# A minibinder against the loops and adjoining helix of phosphinothricin N-acetyltransferase

The surface of phosphinothricin N-acetyltransferase covered by this 91-residue minibinder had three parts: a helix presenting a valine among polar residues, an acidic loop just beyond it, and a second loop carrying a phenylalanine and an aspartate. All structures and outcomes were computed, not measured, so a variant's rank reflected only its predicted interface.

Target sequence: MIRNVTAADADAIASIYNHYIVNSTCTFEEETVSAQQMAERIETLINSKMPWLVFEHQGQVIGYCYAKQWNARSAYRFTAESSVYLSPECPIKGVGSRLYEQLFSRLRDDGIKNVMSVITLPNDQSTRFHHKMGMEQVGHFKQIGFKFDRWLDVGYWQKIL

Starting binder: SAGYDRIYQMIENSGKFNPAEKKALKTMIRSVPALNISAEDALVVFKFLEADDAKGAAAYMAGRLGAGSEVYKRFRYQLRRYVDKIRRLRQ

The two are predicted to dock like this:
Amino acid sequence: MIRNVTAADADAIASIYNHYIVNSTCTFEEETVSAQQMAERIETLINSKMPWLVFEHQGQVIGYCYAKQWNARSAYRFTAESSVYLSPECPIKGVGSRLYEQLFSRLRDDGIKNVMSVITLPNDQSTRFHHKMGMEQVGHFKQIGFKFDRWLDVGYWQKIL
Amino acid sequence: SAGYDRIYQMIENSGKFNPAEKKALKTMIRSVPALNISAEDALVVFKFLEADDAKGAAAYMAGRLGAGSEVYKRFRYQLRRYVDKIRRLRQ
């Protein structure tokens, strides 16, 4: 079941995110996040009136997604950046697609016209996922990140809602 | 888990670290369950770091995880970040 995030979800969300911090290049964050820090991030996003959704299965958060304003300058007020993360032990197929379908629907209803996703490259699974969601790659920045002692490229993906 | 909760409490109660160092150590120890490392091994790592012996922590985990394993490489990356952070805080 997909629902709005609550503060009680912060520990589960931090646990999912910390997996990607320490095991992947999907995020350029390198320091783990506490449950309290995650609760603060959740509160900030909710107060900005942007959606944060969780997928709850059998009482457990198995994935989440959210959107934030792409840039603080007011001319960008109709453009959001979306992010999605799944529990590494997610037992169900299609969770990411269902999360993004709901997220994009909410963004569209709120008047958002553009959604951007930022993806570390190479990542064939994420590339196929974003293409399946109707997004197209509109940018490629070479060697813009550095994690695990290697240089990393970033792709920018866009969906016009 | 209860085992990790006890380690976090030991960090908070330690007389060997100031508040900024305790935060850095908690950040390091929080990375350990994300690597699916047991709380028992995490306790040994904490004891090495409390003794300012990062090389000992690395050697211990090399034996537990295999020195060439991806999990050990991820552990070493987090350990190096912790050591660098502590050096900066103590300058």

The binder initially used two helices. On helix 2, T27 and R30 lay along the target's acidic loop, from E31 to S34, while A34 and L35 met the target helix around V22. On helix 5, R74, Y77 and R80 faced target F148 and D149. Binder Y77, Q78, R81 and K85 reached target E30 or E31. Each variant was built on the best design so far and compared with it.

## Helix 2 and positions outside the interface

The first variant, K26A in binder helix 2, ranked higher and became the best design so far. Neither lysine nor alanine made lasting contact with the target, so contacts did not explain the gain. Alanine favors helices, and it may have steadied the segment carrying binder T27 and R30.

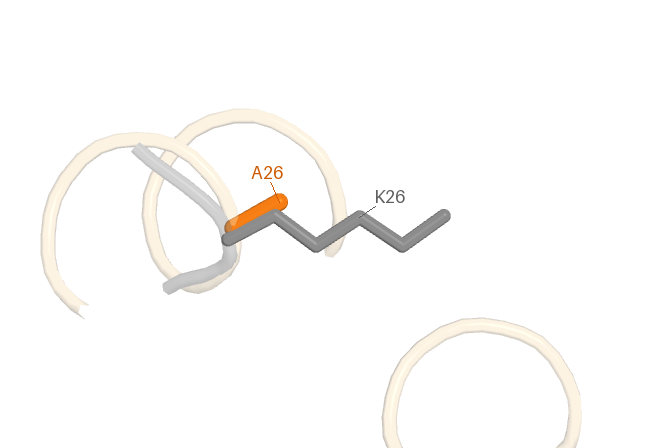
Binder K26A, with the old side chain in gray and the new in orange; target residues, blue in these close-ups, were too distant to draw here. Each close-up shows one of several predicted models, with close polar atoms joined by dashes; the description keeps to bonds found in a majority of the models.

Combining N18S, L25A and G56R left the rank about the same, and the changes were not kept. These binder positions sat in a loop, helix 2 and helix 4, respectively, and none engaged the target steadily before or after.

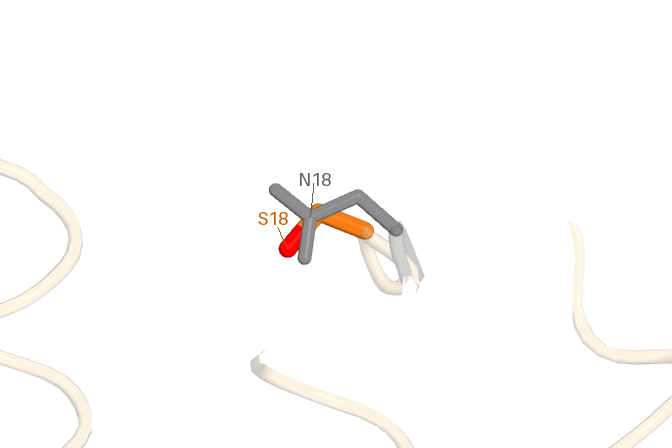
Binder N18S, with no target residue near enough to draw.

With R30T in helix 2, the design ranked far lower. The arginine had stretched along target T32, V33 and S34, hydrogen bonding to both the side chain and the backbone of T32. Threonine merely rested against T32, probably being too short to do the rest. Binder A34 picked up contact with target N18, which did not make up the loss.

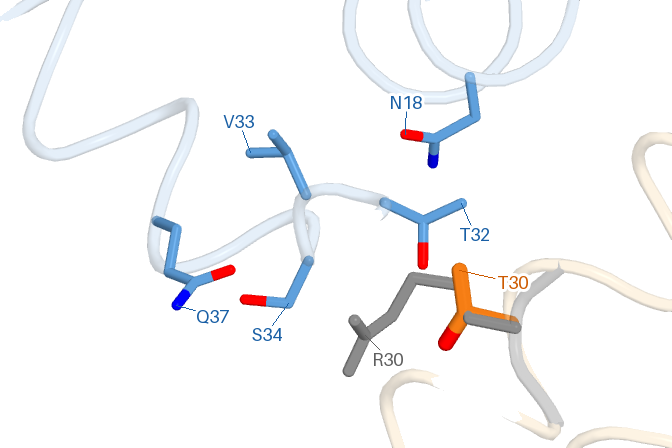
Binder R30T beside target N18, T32, V33, S34 and Q37.

G56R on its own ranked about level with the best design so far and was set aside. Replacing this helix 4 glycine added a long, charged side chain but no persistent contact with the target.

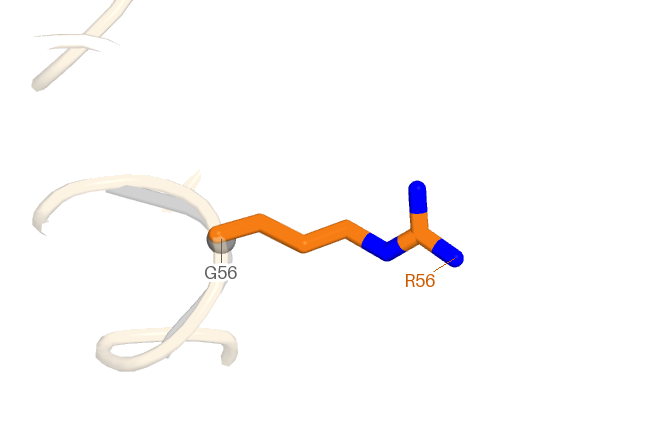
Binder G56R, with no target residue within drawing range.

## The contact faces of helices 5 and 2

A variant carrying S31A, Y77F and R80K ranked lower. On helix 5, Y77 had hydrogen bonded to target E30 and the backbone of F148. Phenylalanine, lacking the hydroxyl, lost those bonds and lay against target F148 and D149. The shorter lysine at binder position 80 did not keep the arginine's salt bridge to D149, while binder position 31 only grazed target V22 and T32 in either form. The lost polar contacts were a likely cause, though no single change could be blamed.

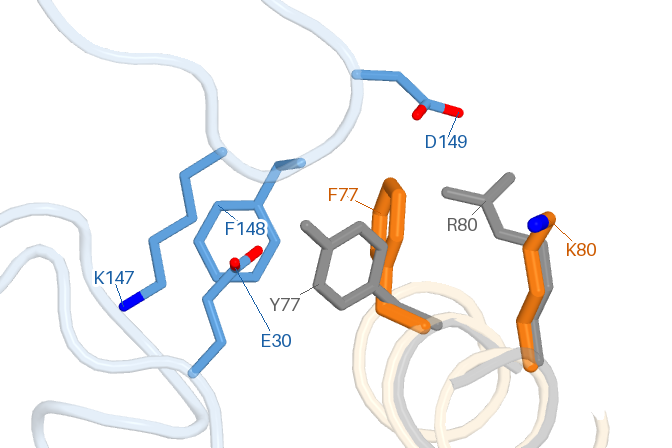
Binder Y77F and R80K with target E30, K147, F148 and D149.

L35Q in helix 2 sent the design far lower in rank. The leucine had sat against target V22, a hydrophobic pairing in a largely polar interface. With glutamine, the binder could not be placed reliably on the target. A polar amide was presumably a poor partner for the valine's methyl groups.

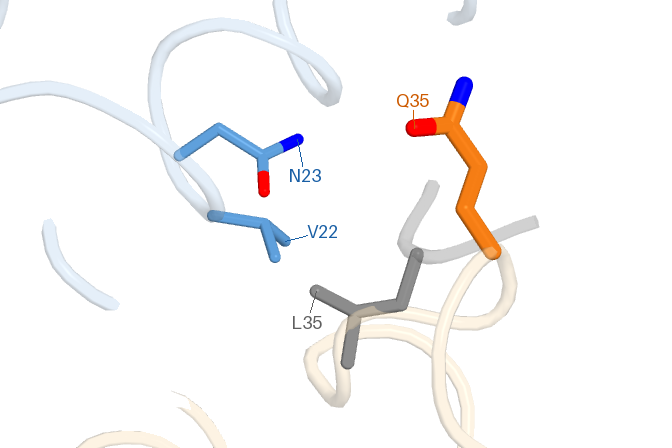
Binder L35Q next to target V22 and N23.

The R30I variant ranked lower. Isoleucine touched target T32 and S34 but gave up V33 and the hydrogen bonds to T32, and binder A34 again gained contact with target N18. The drop was smaller than with threonine, perhaps because isoleucine covered more of the loop, although its side chain could donate no hydrogen bond.

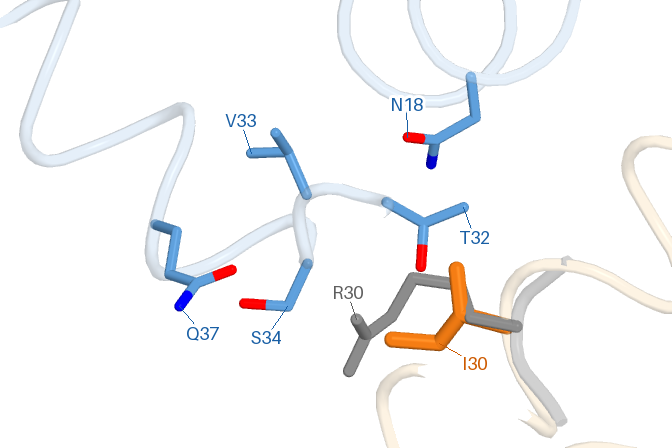
Binder R30I with target N18, T32, V33, S34 and Q37.

Together, A34L, Q78H and K85A ranked lower. The leucine on helix 2 added contact with target N18 and H19, and binder S31 settled against target V22. On helix 5, histidine traded the glutamine's hydrogen bond to the backbone of target E30 for one to the backbone of V22, and alanine removed a salt bridge to target E31. Extra contact with the target helix may not have repaid the losses at the acidic loop, but the changes were not tested separately.

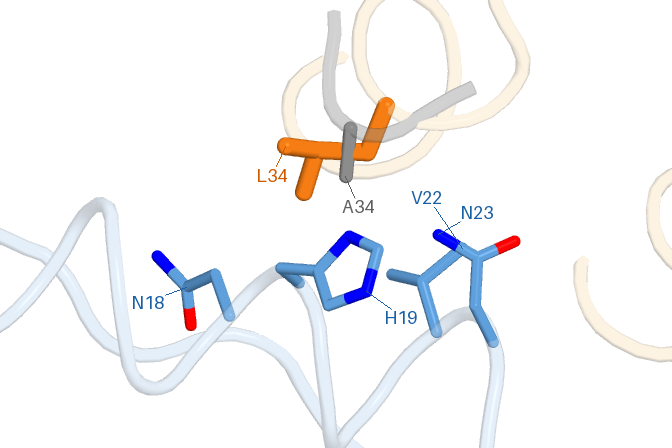
Binder A34L among target N18, H19, V22 and N23.

S31T, R74D and Q78H produced a variant that ranked far lower. Previously, binder S31 had brushed target V22 and T32, binder R74 had leaned on target F148, and binder Q78 had bonded to the backbone of target E30. The new arrangement was too uncertain for contacts to be read. A short, negative aspartate plausibly suited the phenylalanine and its acidic surroundings poorly, though either other change could have contributed.

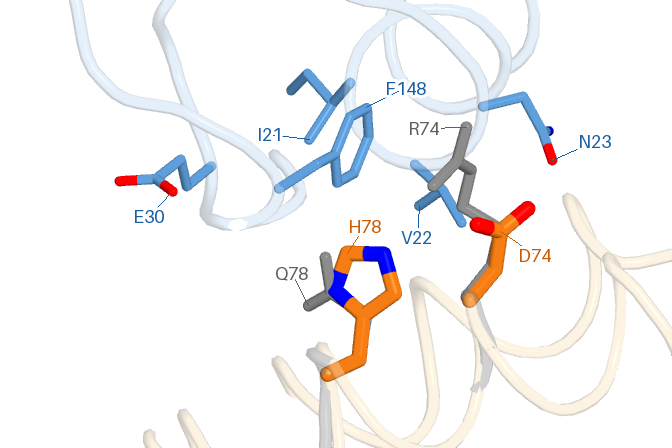
Binder R74D and Q78H, overlaid on the earlier design's pose, with target I21, V22, N23, E30 and F148.

## In and around helix 2

With P33K, G56R and E70M, the variant ranked far higher and became the best design so far. None of these positions, in binder helices 2, 4 and 5, held a stable contact with the target before or after. Helix 2 nevertheless made different contacts: S31 gained a hydrogen bond to target T32, and A34 came against target N18. Meanwhile, binder R30 lost its bond to the T32 side chain, and A34 lost its backbone bond to target N23.

These exchanges did not clearly account for so large a gain. Removing a proline may have regularized helix 2, and all three changes made the binder more positive, which could suit an acidic site. G56R had been neutral alone, pointing toward P33K, E70M or the combination.

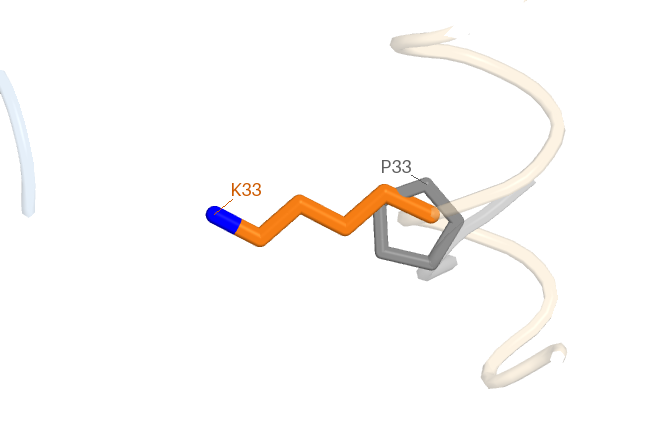
Binder P33K, with no target residue close enough to show.

The helix 2 changes T27L, A34S and L35S ranked far lower as a set. Binder T27 had lain against target E31 and made a backbone hydrogen bond to T32, while binder A34 and L35 had covered target V22. No dependable placement emerged for the variant. Polar serines facing the valine echoed L35Q, although the bulkier side chain at binder position 27 might also have mattered.

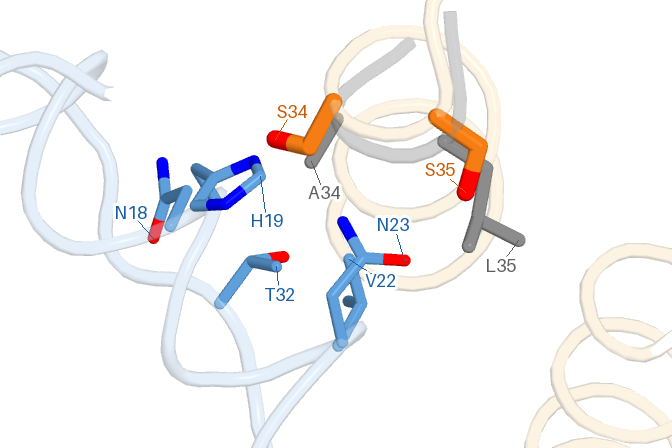
Binder A34S and L35S, superposed on the earlier design's pose, with target N18, H19, V22, N23 and T32.

A26K, which restored the starting lysine, left the rank essentially unchanged, so alanine stayed. The position still had no regular target partner, though binder K85 regained its salt bridge to target E31. The earlier benefit of alanine apparently depended on the rest of the sequence.

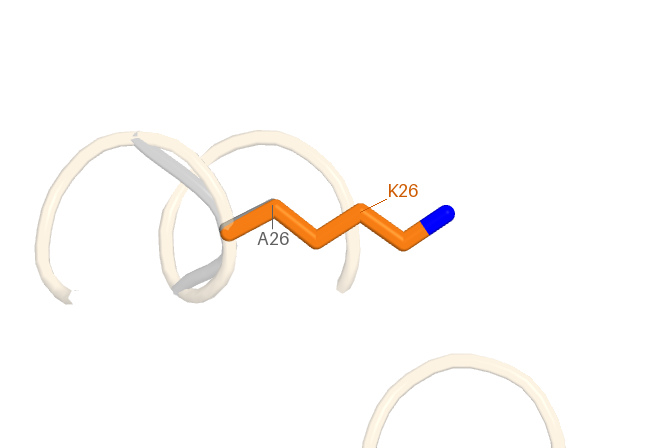
Binder A26K, with no target residue near enough to appear.

When R30N, A34W and L35Y were combined, the design ranked far lower. They replaced the arginine that had followed the target's acidic loop and the compact nonpolar pair over target V22, and the binder's position became uncertain. Asparagine may have been too short for the loop, or the aromatic rings too large for the space beside the target helix.

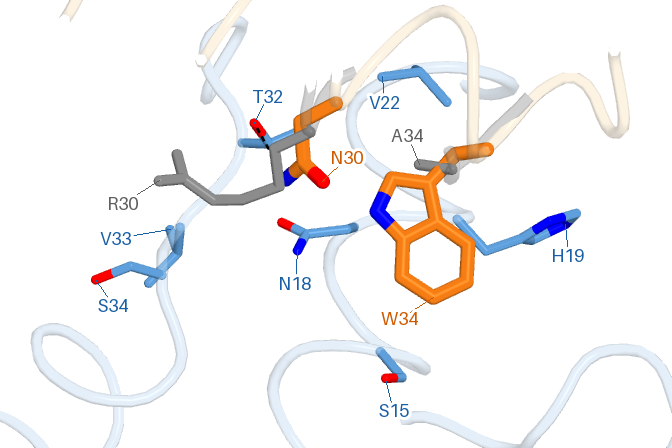
Binder A34W and R30N with target S15, N18, H19, V22, T32, V33 and S34.

Another variant, with S31D, A34R and R74E, ranked far lower. Binder S31 had hydrogen bonded to target T32, binder A34 had fitted against target N18 and V22, and binder R74 had met target F148. No trustworthy set of contacts replaced these. The new carboxylates could have been repelled by the acidic surface, and arginine could have crowded the target helix, but their effects could not be separated.

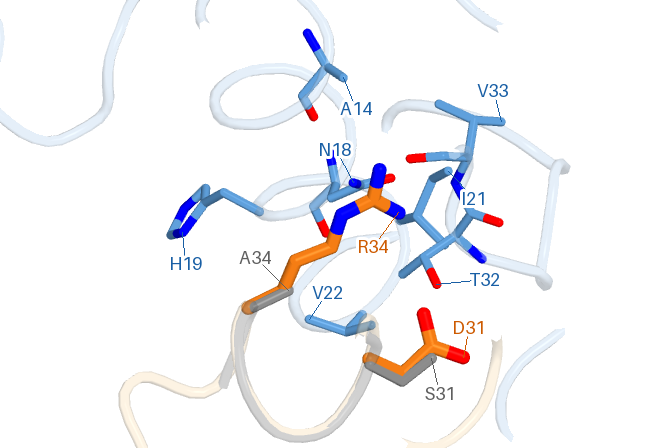
Binder A34R and S31D, laid over the earlier design's pose, with target residues including N18, H19, V22 and T32.

R30W alone ranked far lower. Tryptophan kept only the contact with target S34, losing T32, V33 and the hydrogen bond to the T32 backbone. The salt bridge from binder K85 to target E31 returned without rescuing the variant. Taken with threonine and isoleucine, this suggested that the loop suited a long, flexible hydrogen bond donor, and that bulk was no substitute.

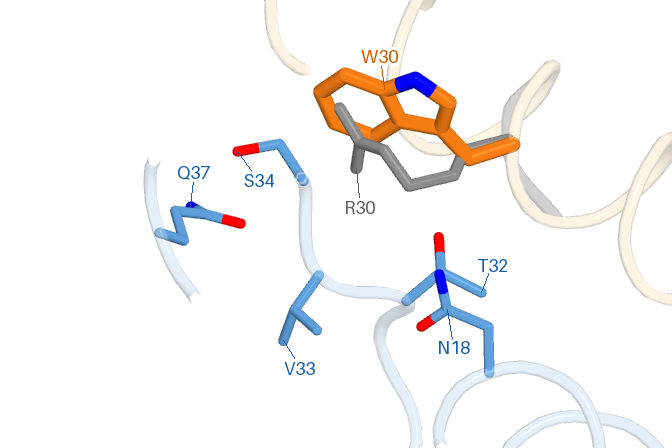
Binder R30W near target N18, T32, V33, S34 and Q37.

## Helix 5 and the acidic loop

The single change Q78K in helix 5 ranked far lower. Glutamine had linked two parts of the target, touching V22 and hydrogen bonding to the backbone of E30. With lysine, the prediction did not settle on a credible complex. Despite the nearby glutamates, this spot seemed to need a neutral amide, possibly because a charge was costly to bury beside the valine.

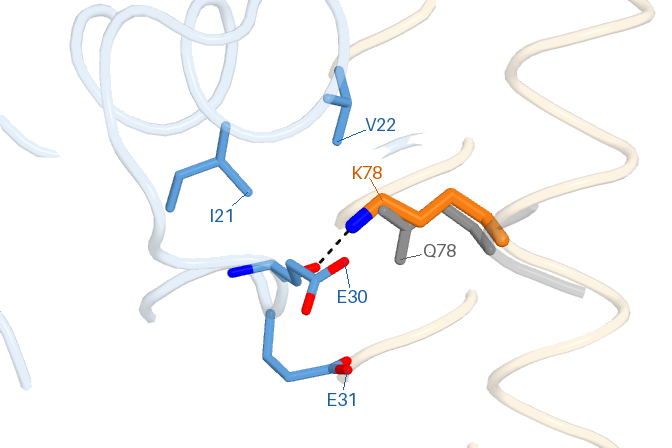
Binder Q78K with target I21, V22, E30 and E31.

R30E, L35A and Y77W together ranked far lower. They reversed the charge facing the target's acidic loop, shortened the side chain on target V22, and removed the hydroxyl that had bonded to target E30 and the F148 backbone. The variant's placement was too doubtful to give new contacts. Each change was a plausible liability, and none was isolated.

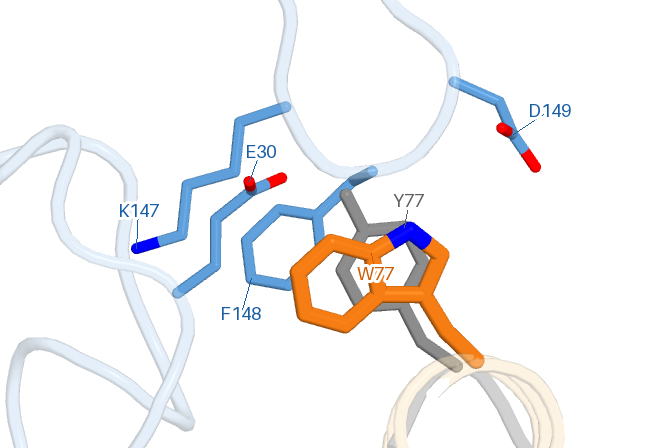
Binder Y77W beside target E30, K147, F148 and D149.

## The whole interface

The best design overall carried K26A, P33K, G56R and E70M. It ranked far higher than the start, and its interface was predicted with confidence.

Final binder: SAGYDRIYQMIENSGKFNPAEKKALATMIRSVKALNISAEDALVVFKFLEADDAKRAAAYMAGRLGAGSMVYKRFRYQLRRYVDKIRRLRQ

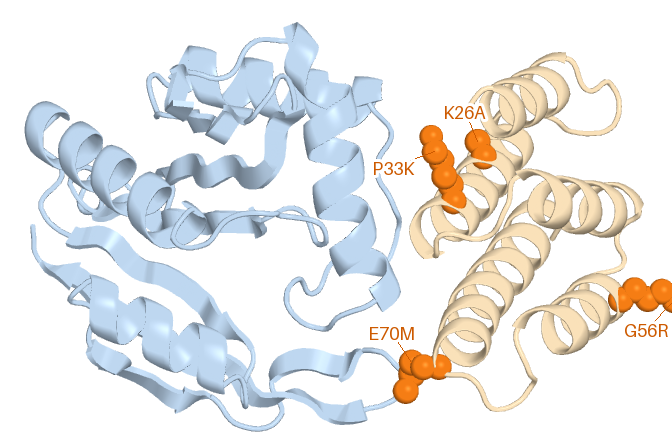
The final complex, with the target in pale blue, the binder in pale orange and side chains that differ from the start as orange spheres.

The predictions favored keeping the contact residues and adjusting their surroundings, since every retained change lay at a position without sustained target contact. Better helix formation and a more positive charge were possible reasons.

Single changes gave the clearest evidence for three binder positions: a long, hydrogen bonding arginine at 30 along target T32 to S34, a hydrophobic leucine at 35 on target V22, and a neutral glutamine at 78 between target V22 and the E30 backbone. Combined changes gave weaker support to the binder's small S31 and A34, its Y77 hydroxyl between target E30 and F148, and its R74 and R80 facing target F148 and D149. Binder T27 and R81 also held the acidic loop, though neither was tested alone.

The predictions disfavored short or bulky replacements for binder R30, a polar side chain at 35 and lysine at 78. Less certainly, they argued against large residues at binder position 34 and new acidic side chains facing this already acidic surface.